# Editing a minibinder against a DUF3343 domain-containing protein

The target is a DUF3343 domain-containing protein from Eubacteriales.

Target sequence: MRKKELRVIVSFSTTTQAIAMEEAAVSEGLEGRLIPIPLQITADCGLAWSEPVRTKEVLEKVLEEKHLEYDRMTELVI

Starting binder sequence: SNEYERELEARKDFLYVFAENLIEGRKYSREVLERAVRALEKILENVDEEVLEFARDLKELLEEVPQELEIVKELMKIADEILAAQ

Predicted starting complex, target first:
């Protein structure tokens, strides 16, 4: 059906945080996308950011430079 | 285009994760439900062979979720519209 791969998953405490992440990602041209939070992750927000592992450093830079709040970052096969 | 393909892949991934989590009993906020509907509505805008295959796969997943759920009824309706668009 679909091919699973290792991804960087960023979880959030609020929907506002997730939307801010998405808006910044569009502005900065990040390759990732919002997904429903994976079953393996517990968080208060039902949306998570999914990024290719190869662009993790770019993701981290955007999170820092844009002062984006998030709950947790982890790597997960999804 | 390359942008179209990336957007389609993202929408498909959203819906796959969404459906798989529904099978396992995950409950979602209104925001997540609305995004799932919008994702499939966007896919309906340009139906080709890849989209038809996806719609069949999605229906198979949704058949494993309780059919009385309103979100399942809504997504099934859109998936049927995609399959009828030939």
């Amino acid at each position: 059906m679909r091919k699973k791969e290792l991804r960087v998953i960023v979880s959030f405490s609020t929907t506002t945080q997730a939307i801010a992440m998405e808006e910044a990602a569009v502005s900065e041209g990040l390759e990732g996308r919002l997904i429903p939070i994976p079953l393996q992750i517990t968080a208060d927000c039902g949306l998570a950011w999914s990024e290719p592992v190869r662009t993790k450093e770019v993701l981290e830079k955007v999170l820092e430079e844009k002062h984006l709040e998030y709950d947790r970052m982890t790597e997960l096969v999804i | 285009s390359n942008e179209y393909e990336r957007e389609l892949e993202a929408r498909k991934d959203f819906l796959y994760v969404f459906a798989e989590n529904l099978i396992e009993g995950r409950k979602y906020s209104r925001e997540v439900l609305e995004r799932a509907v919008r994702a499939l509505e966007k896919i309906l805008e340009n139906v080709d062979e890849e989209v038809l295959e996806f719609a069949r796969d999605l229906k198979e997943l949704l058949e494993e979720v309780p059919q009385e759920l309103e979100i399942v009824k809504e997504l099934m309706k859109i998936a049927d519209e995609i399959l009828a668009a030939q």

All structures and effects described here are computed predictions, and none has been checked by experiment.

## Variant 1: tyrosine in place of Asn21

Asn21, in the binder's first helix, hydrogen-bonds to the backbone of target Ile37 and rests against Leu39. With tyrosine here, predicted binding is essentially unchanged, and the starting design remains the current lead.

The tyrosine keeps both interactions and adds nonpolar contact with target Pro36 and Ile37. However, binder Phe18 and Tyr28 lose touch with Pro36, and binder Val32 with target Gly46. The large ring may simply take over surface that its neighbors already covered.

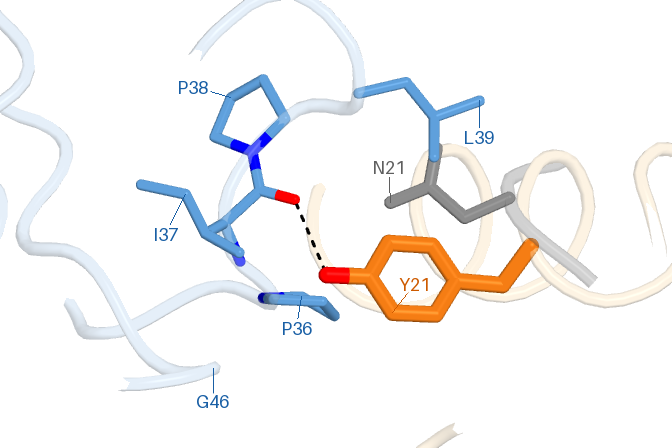
Tyrosine (orange) in place of binder Asn21 (gray), with target Pro36, Ile37, Pro38, Leu39 and Gly46 in blue. Throughout, dashed lines are the polar contacts of just the one model drawn; a bond that most other predictions lack is treated as absent in the text.

## Variant 2: isoleucine in place of Leu61

Leu61 sits in the binder's third helix and has no consistent contact with the target. The variant is expected to bind about as well as the current lead and is not kept.

Isoleucine makes no lasting contact either. Exchanging similar hydrophobic side chains away from the main binding surface probably gives the target little to respond to.

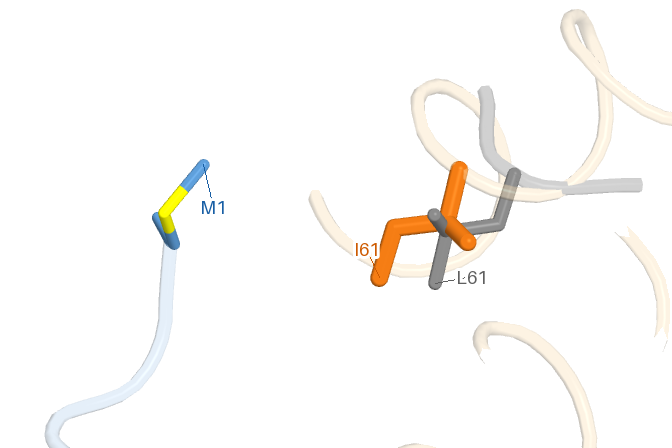
Isoleucine in place of binder Leu61, shown with target Met1.

## Variant 3: isoleucine in place of Val17

Val17, in the binder's first helix, lies against target Pro36. The isoleucine variant is expected to be a stronger binder and becomes the current lead.

Ile17 still meets Pro36 and also reaches target Arg2, Ile35 and Ile78. Elsewhere, binder Arg26 gains a hydrogen bond to the backbone of target Ile41, while binder Ala10 leaves target Arg33. Isoleucine retains valine's branched shape but is one carbon larger, which likely lets it fill space beside the target's hydrophobic strand.

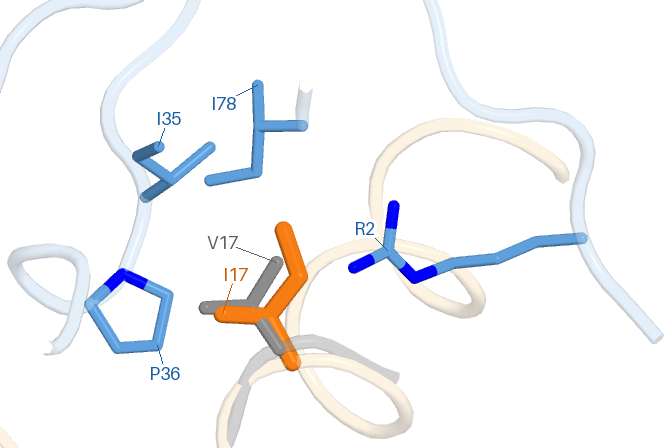
Isoleucine in place of binder Val17, with target Arg2, Ile35, Pro36 and Ile78.

## Variant 4: valine in place of Tyr16, aspartate in place of Glu20

These residues sit a turn apart in the binder's first helix. Tyr16 leans on target Arg2, and Glu20 forms a salt bridge with it. Together, the edits leave predicted binding about level, and neither is carried forward.

Val16 still touches Arg2, but the shorter Asp20 loses the salt bridge. At target Arg33, binder Glu7 replaces Asp13 as the charged partner, and binder Ala10 regains contact. Exposed salt bridges compete with water and often contribute little, which may explain this tolerance.

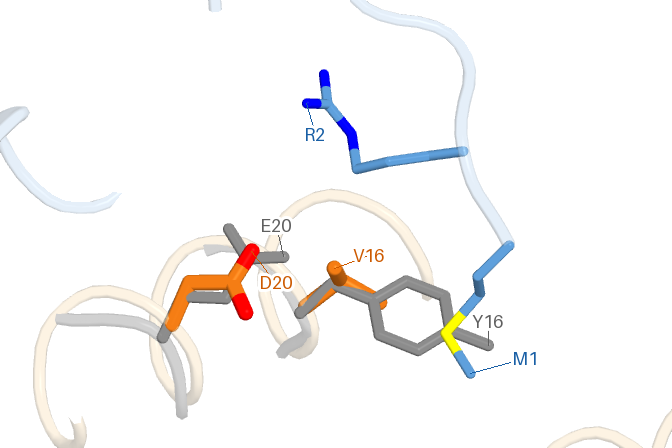
Valine in place of binder Tyr16 and aspartate in place of Glu20, with target Met1 and Arg2.

## Variant 5: leucine in place of Phe18

Phe18, also in the binder's first helix, contacts target Pro36. Leucine is predicted to improve binding, so this variant, which also carries Ile17, becomes the current lead.

Leu18 touches the same proline, so the contacts alone do not explain the gain. One possibility is that a smaller, more flexible hydrophobic side chain fits more easily among the binder residues gathered around Pro36.

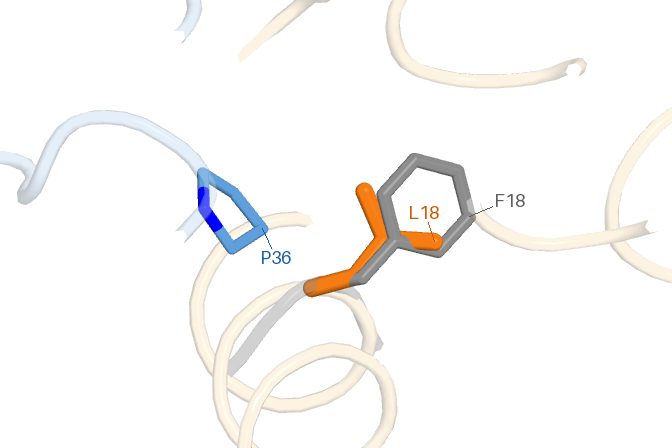
Leucine in place of binder Phe18, beside target Pro36.

## Variant 6: glutamate in place of Asp13

Asp13, in the binder's first helix, forms a salt bridge with target Arg33. Lengthening it to glutamate makes no appreciable difference to predicted binding, and the current lead stands.

Glu13 preserves the bridge and also lies along the arginine side chain. Arginine is long and flexible, so it can probably accommodate an acidic partner of either length.

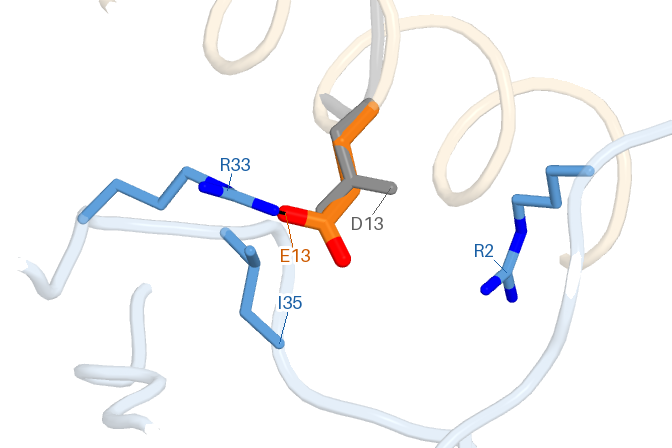
Glutamate in place of binder Asp13, with target Arg2, Arg33 and Ile35.

## Variant 7: glutamate in place of Asp13, valine in place of Glu31

The edit at binder Asp13, the salt-bridge partner of target Arg33, is now paired with one in the binder's second helix, where Glu31 touches target Thr15. The combination is predicted to improve binding, and both edits enter the current lead.

Glu13 maintains the salt bridge, while Val31 only grazes target Thr15 and Leu47. Because Glu13 alone was neutral in the same background, the gain seems to come from Val31, either by itself or together with Glu13. The contacts offer little explanation, though removing a charge near the hydrophobic Leu47 might help.

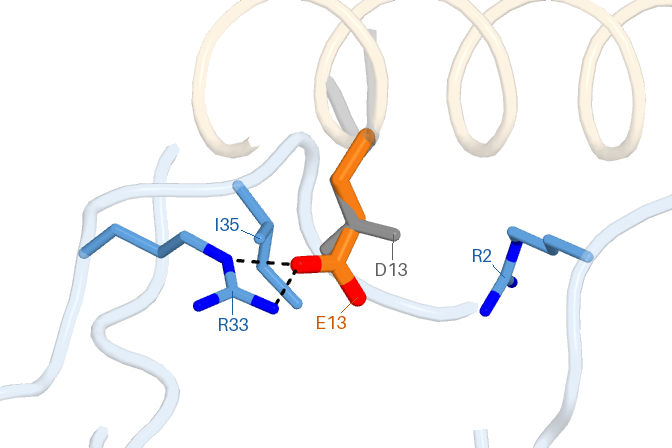
Glutamate in place of binder Asp13, shown with target Arg2, Arg33 and Ile35.

## Variant 8: glutamate in place of Leu61

In the current lead, Leu61 of the binder's third helix touches target Met1. Predicted binding hardly moves with glutamate here, and the edit is set aside.

Glu61 has no persistent contact with the target. Since both isoleucine and a charged residue are tolerated at this position, the contact with the target's chain end is probably incidental.

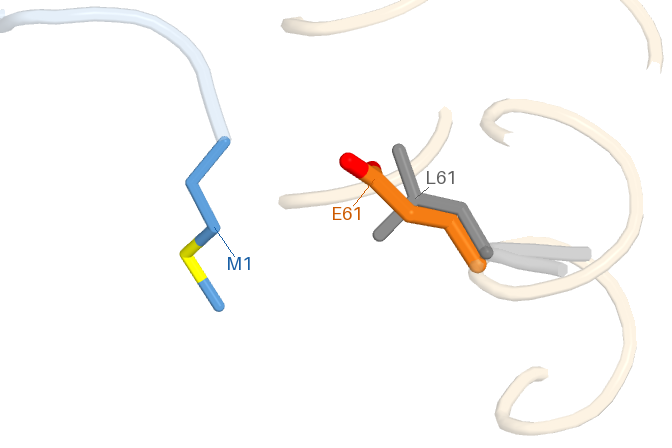
Glutamate in place of binder Leu61, shown with target Met1.

## Variant 9: isoleucine in place of Phe14

Phe14 projects from the binder's first helix onto target Leu34, Ile35, Pro36 and Leu47. The isoleucine variant is expected to be a weaker binder, so the current lead keeps its phenylalanine.

Ile14 holds on to Ile35 and Pro36 but no longer reaches Leu34 or Leu47, and binder Ile17 loses contact with target Arg2. Although isoleucine is hydrophobic, it appears too short to span the patch that the flat ring covers.

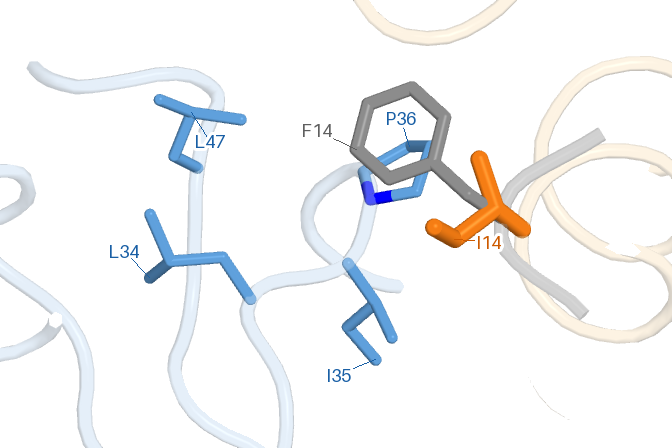
Isoleucine in place of binder Phe14, with target Leu34, Ile35, Pro36 and Leu47.

## Variant 10: histidine in place of Tyr28

Tyr28 lies in the loop between the binder's first two helices, where it rests on target Pro36 and hydrogen-bonds to the backbone of Ile37. Histidine gives much the same predicted binding and is not adopted.

His28 only brushes target Pro36 and Gly46, and binder Leu18 also loses contact with Pro36. Meanwhile, binder Arg26 picks up a hydrogen bond to the Ile37 backbone, which may compensate for the one that tyrosine supplied.

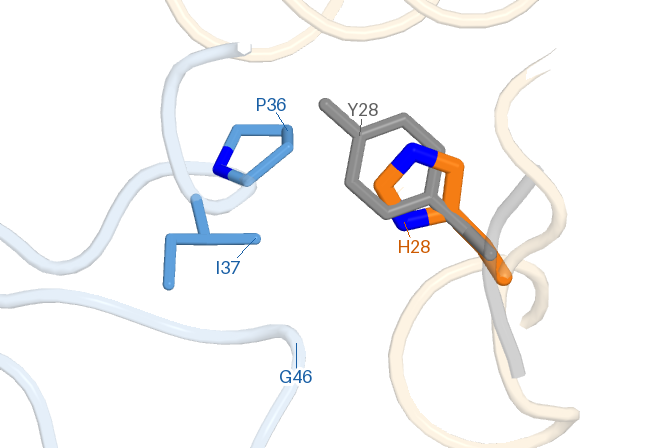
Histidine in place of binder Tyr28, with target Pro36, Ile37 and Gly46.

## Variant 11: valine in place of Tyr16

Tyr16, in the binder's first helix, now contacts target Met1 and Arg2, and this time it is edited alone. The variant is expected to bind comparably to the current lead, which stays as it is.

Val16 retains Arg2 and gives up Met1. As with Leu61, losing contact with the target's first residue seems to cost little, and an aromatic ring appears unnecessary here.

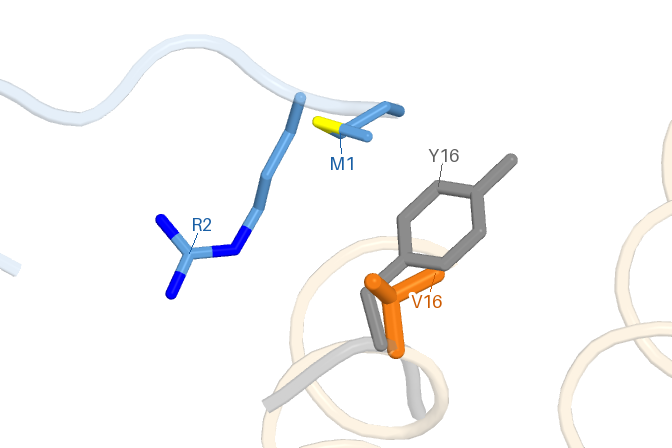
Valine in place of binder Tyr16, with target Met1 and Arg2.

## Variant 12: glutamine in place of Val32

Val32, in the binder's second helix, nestles against target Pro36, Gly46 and Leu47. Glutamine is predicted neither to improve nor to impair binding, so valine stays.

Gln32 keeps only Gly46 as a partner but hydrogen-bonds to its backbone. Binder Arg26 gains hydrogen bonds to the backbone of target Ile37 and Leu39, and binder Val31 settles against target Leu47, while binder Tyr28 loses its hold on Pro36 and Ile37. The gains and losses plausibly cancel.

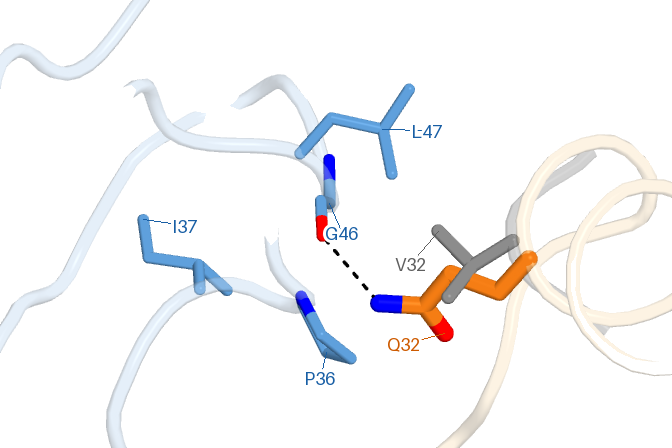
Glutamine in place of binder Val32, with target Pro36, Ile37, Gly46 and Leu47.

## Variant 13: tryptophan in place of Phe14

This edit enlarges the ring with which the binder's first helix covers target Leu34, Ile35, Pro36 and Leu47. It is predicted to impair binding and is dropped.

Trp14 touches all the same residues, but binder Arg35 loses contact with target Leu47. The bulkier ring may crowd its neighbors without reaching any new partner. Taken with the isoleucine result, this suggests a site that is selective for size and shape.

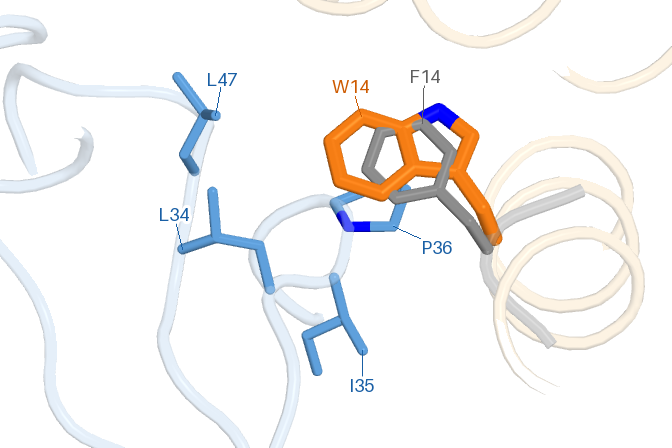
Tryptophan in place of binder Phe14, with target Leu34, Ile35, Pro36 and Leu47.

## Variant 14: arginine in place of Ala10

Ala10, in the binder's first helix, sits against target Arg33. With arginine here, expected binding stays close to that of the current lead, and the edit is not retained.

Arg10 also contacts Arg33 and forms no salt bridge. Bringing like charges together can be costly, but a long side chain at the rim of an interface can probably turn its charged tip toward water.

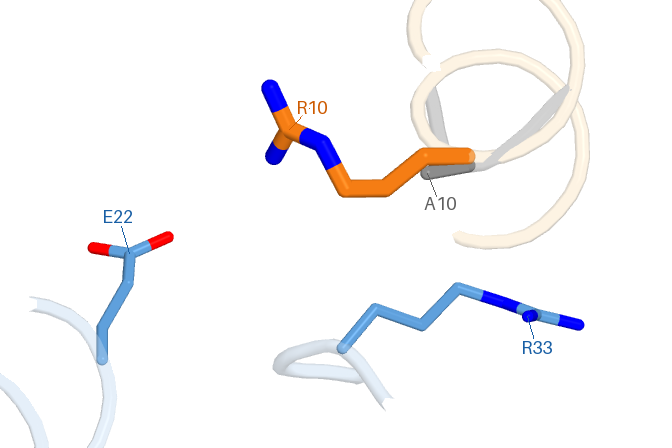
Arginine in place of binder Ala10, with target Glu22 and Arg33.

## Variant 15: aspartate in place of Glu20, phenylalanine in place of Arg26

Glu20, in the binder's first helix, forms a salt bridge with target Arg2. Arg26, in the following loop, touches target Leu39 and hydrogen-bonds to the backbone of Ile41. The doubly edited variant is expected to be a weaker binder, and both edits are discarded.

Asp20 makes only glancing contact with Arg2. Phe26 lies against target Ile37 and Leu39, but its ring cannot donate the hydrogen bond. Asp20 was tolerated in variant 4, which casts suspicion on Phe26, although neither edit was tried alone.

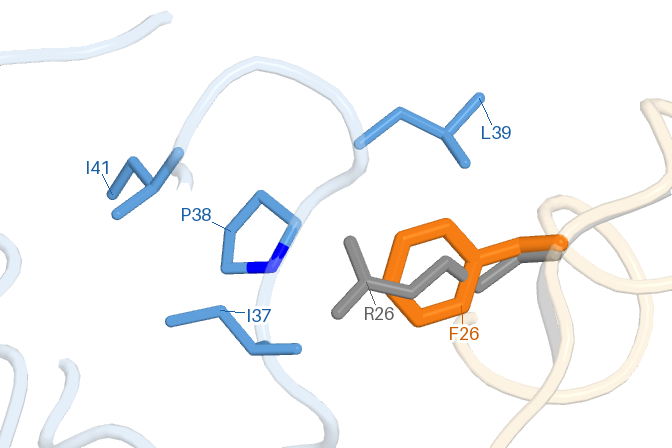
Phenylalanine in place of binder Arg26, with target Ile37, Pro38, Leu39 and Ile41.

## Variant 16: leucine in place of Phe14

Here an aliphatic side chain replaces the first-helix ring that contacts target Leu34, Ile35, Pro36 and Leu47. The variant is expected to be a far weaker binder, and the current lead is unchanged.

Leu14 touches only Pro36, leaving the rest of the patch without its partner. Leucine and isoleucine are the same size, so the heavier penalty likely reflects shape, with isoleucine at least retaining Ile35. The exchange that was favorable at position 18 is costly just one helical turn away.

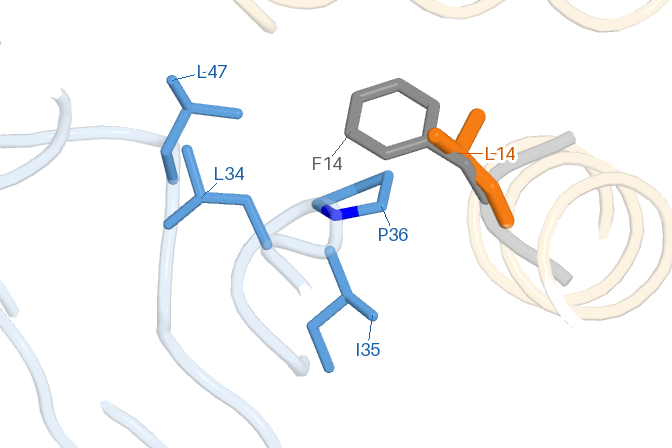
Leucine in place of binder Phe14, with target Leu34, Ile35, Pro36 and Leu47.

## The resulting design

The best design overall is variant 7, which carries Glu13, Ile17, Leu18 and Val31. It is expected to be a much stronger binder than the starting design, and its interface is predicted with confidence.

Final binder sequence: SNEYERELEARKEFLYILAENLIEGRKYSRVVLERAVRALEKILENVDEEVLEFARDLKELLEEVPQELEIVKELMKIADEILAAQ

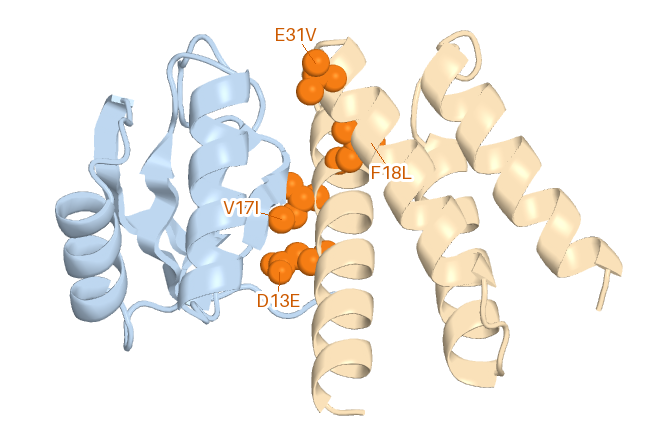
The final complex, with the target in pale blue, the binder in pale orange and the side chains that differ from the start as orange spheres.

## What this target wants from a binder

The predictions favor close hydrophobic coverage of the target's strand from Leu34 to Pro36, together with Leu47. Binder position 14 is the anchor and prefers phenylalanine to every replacement tried. Around Pro36, isoleucine is favored over valine at binder position 17, and leucine over phenylalanine at 18. Valine is favored over glutamate at 31, at least alongside Glu13.

At the margins, the favored design offers hydrogen bonds to the backbone of the target's Ile37 to Ile41 loop, through binder Arg26 and Tyr28. It also pairs binder Glu13, Glu20 and Arg35 with target Arg33, Arg2 and Glu22, respectively. Either acidic residue serves at 13, and Arg35 was never edited. Binder positions 10, 16, 21, 28, 32 and 61 accept the substitutions tried with no predicted gain.

The predictions argue against shrinking or enlarging Phe14, and against shortening Glu20 while replacing Arg26 with phenylalanine. They also caution against valuing an edit for its new contacts alone, since neighboring residues may give up as much as it adds.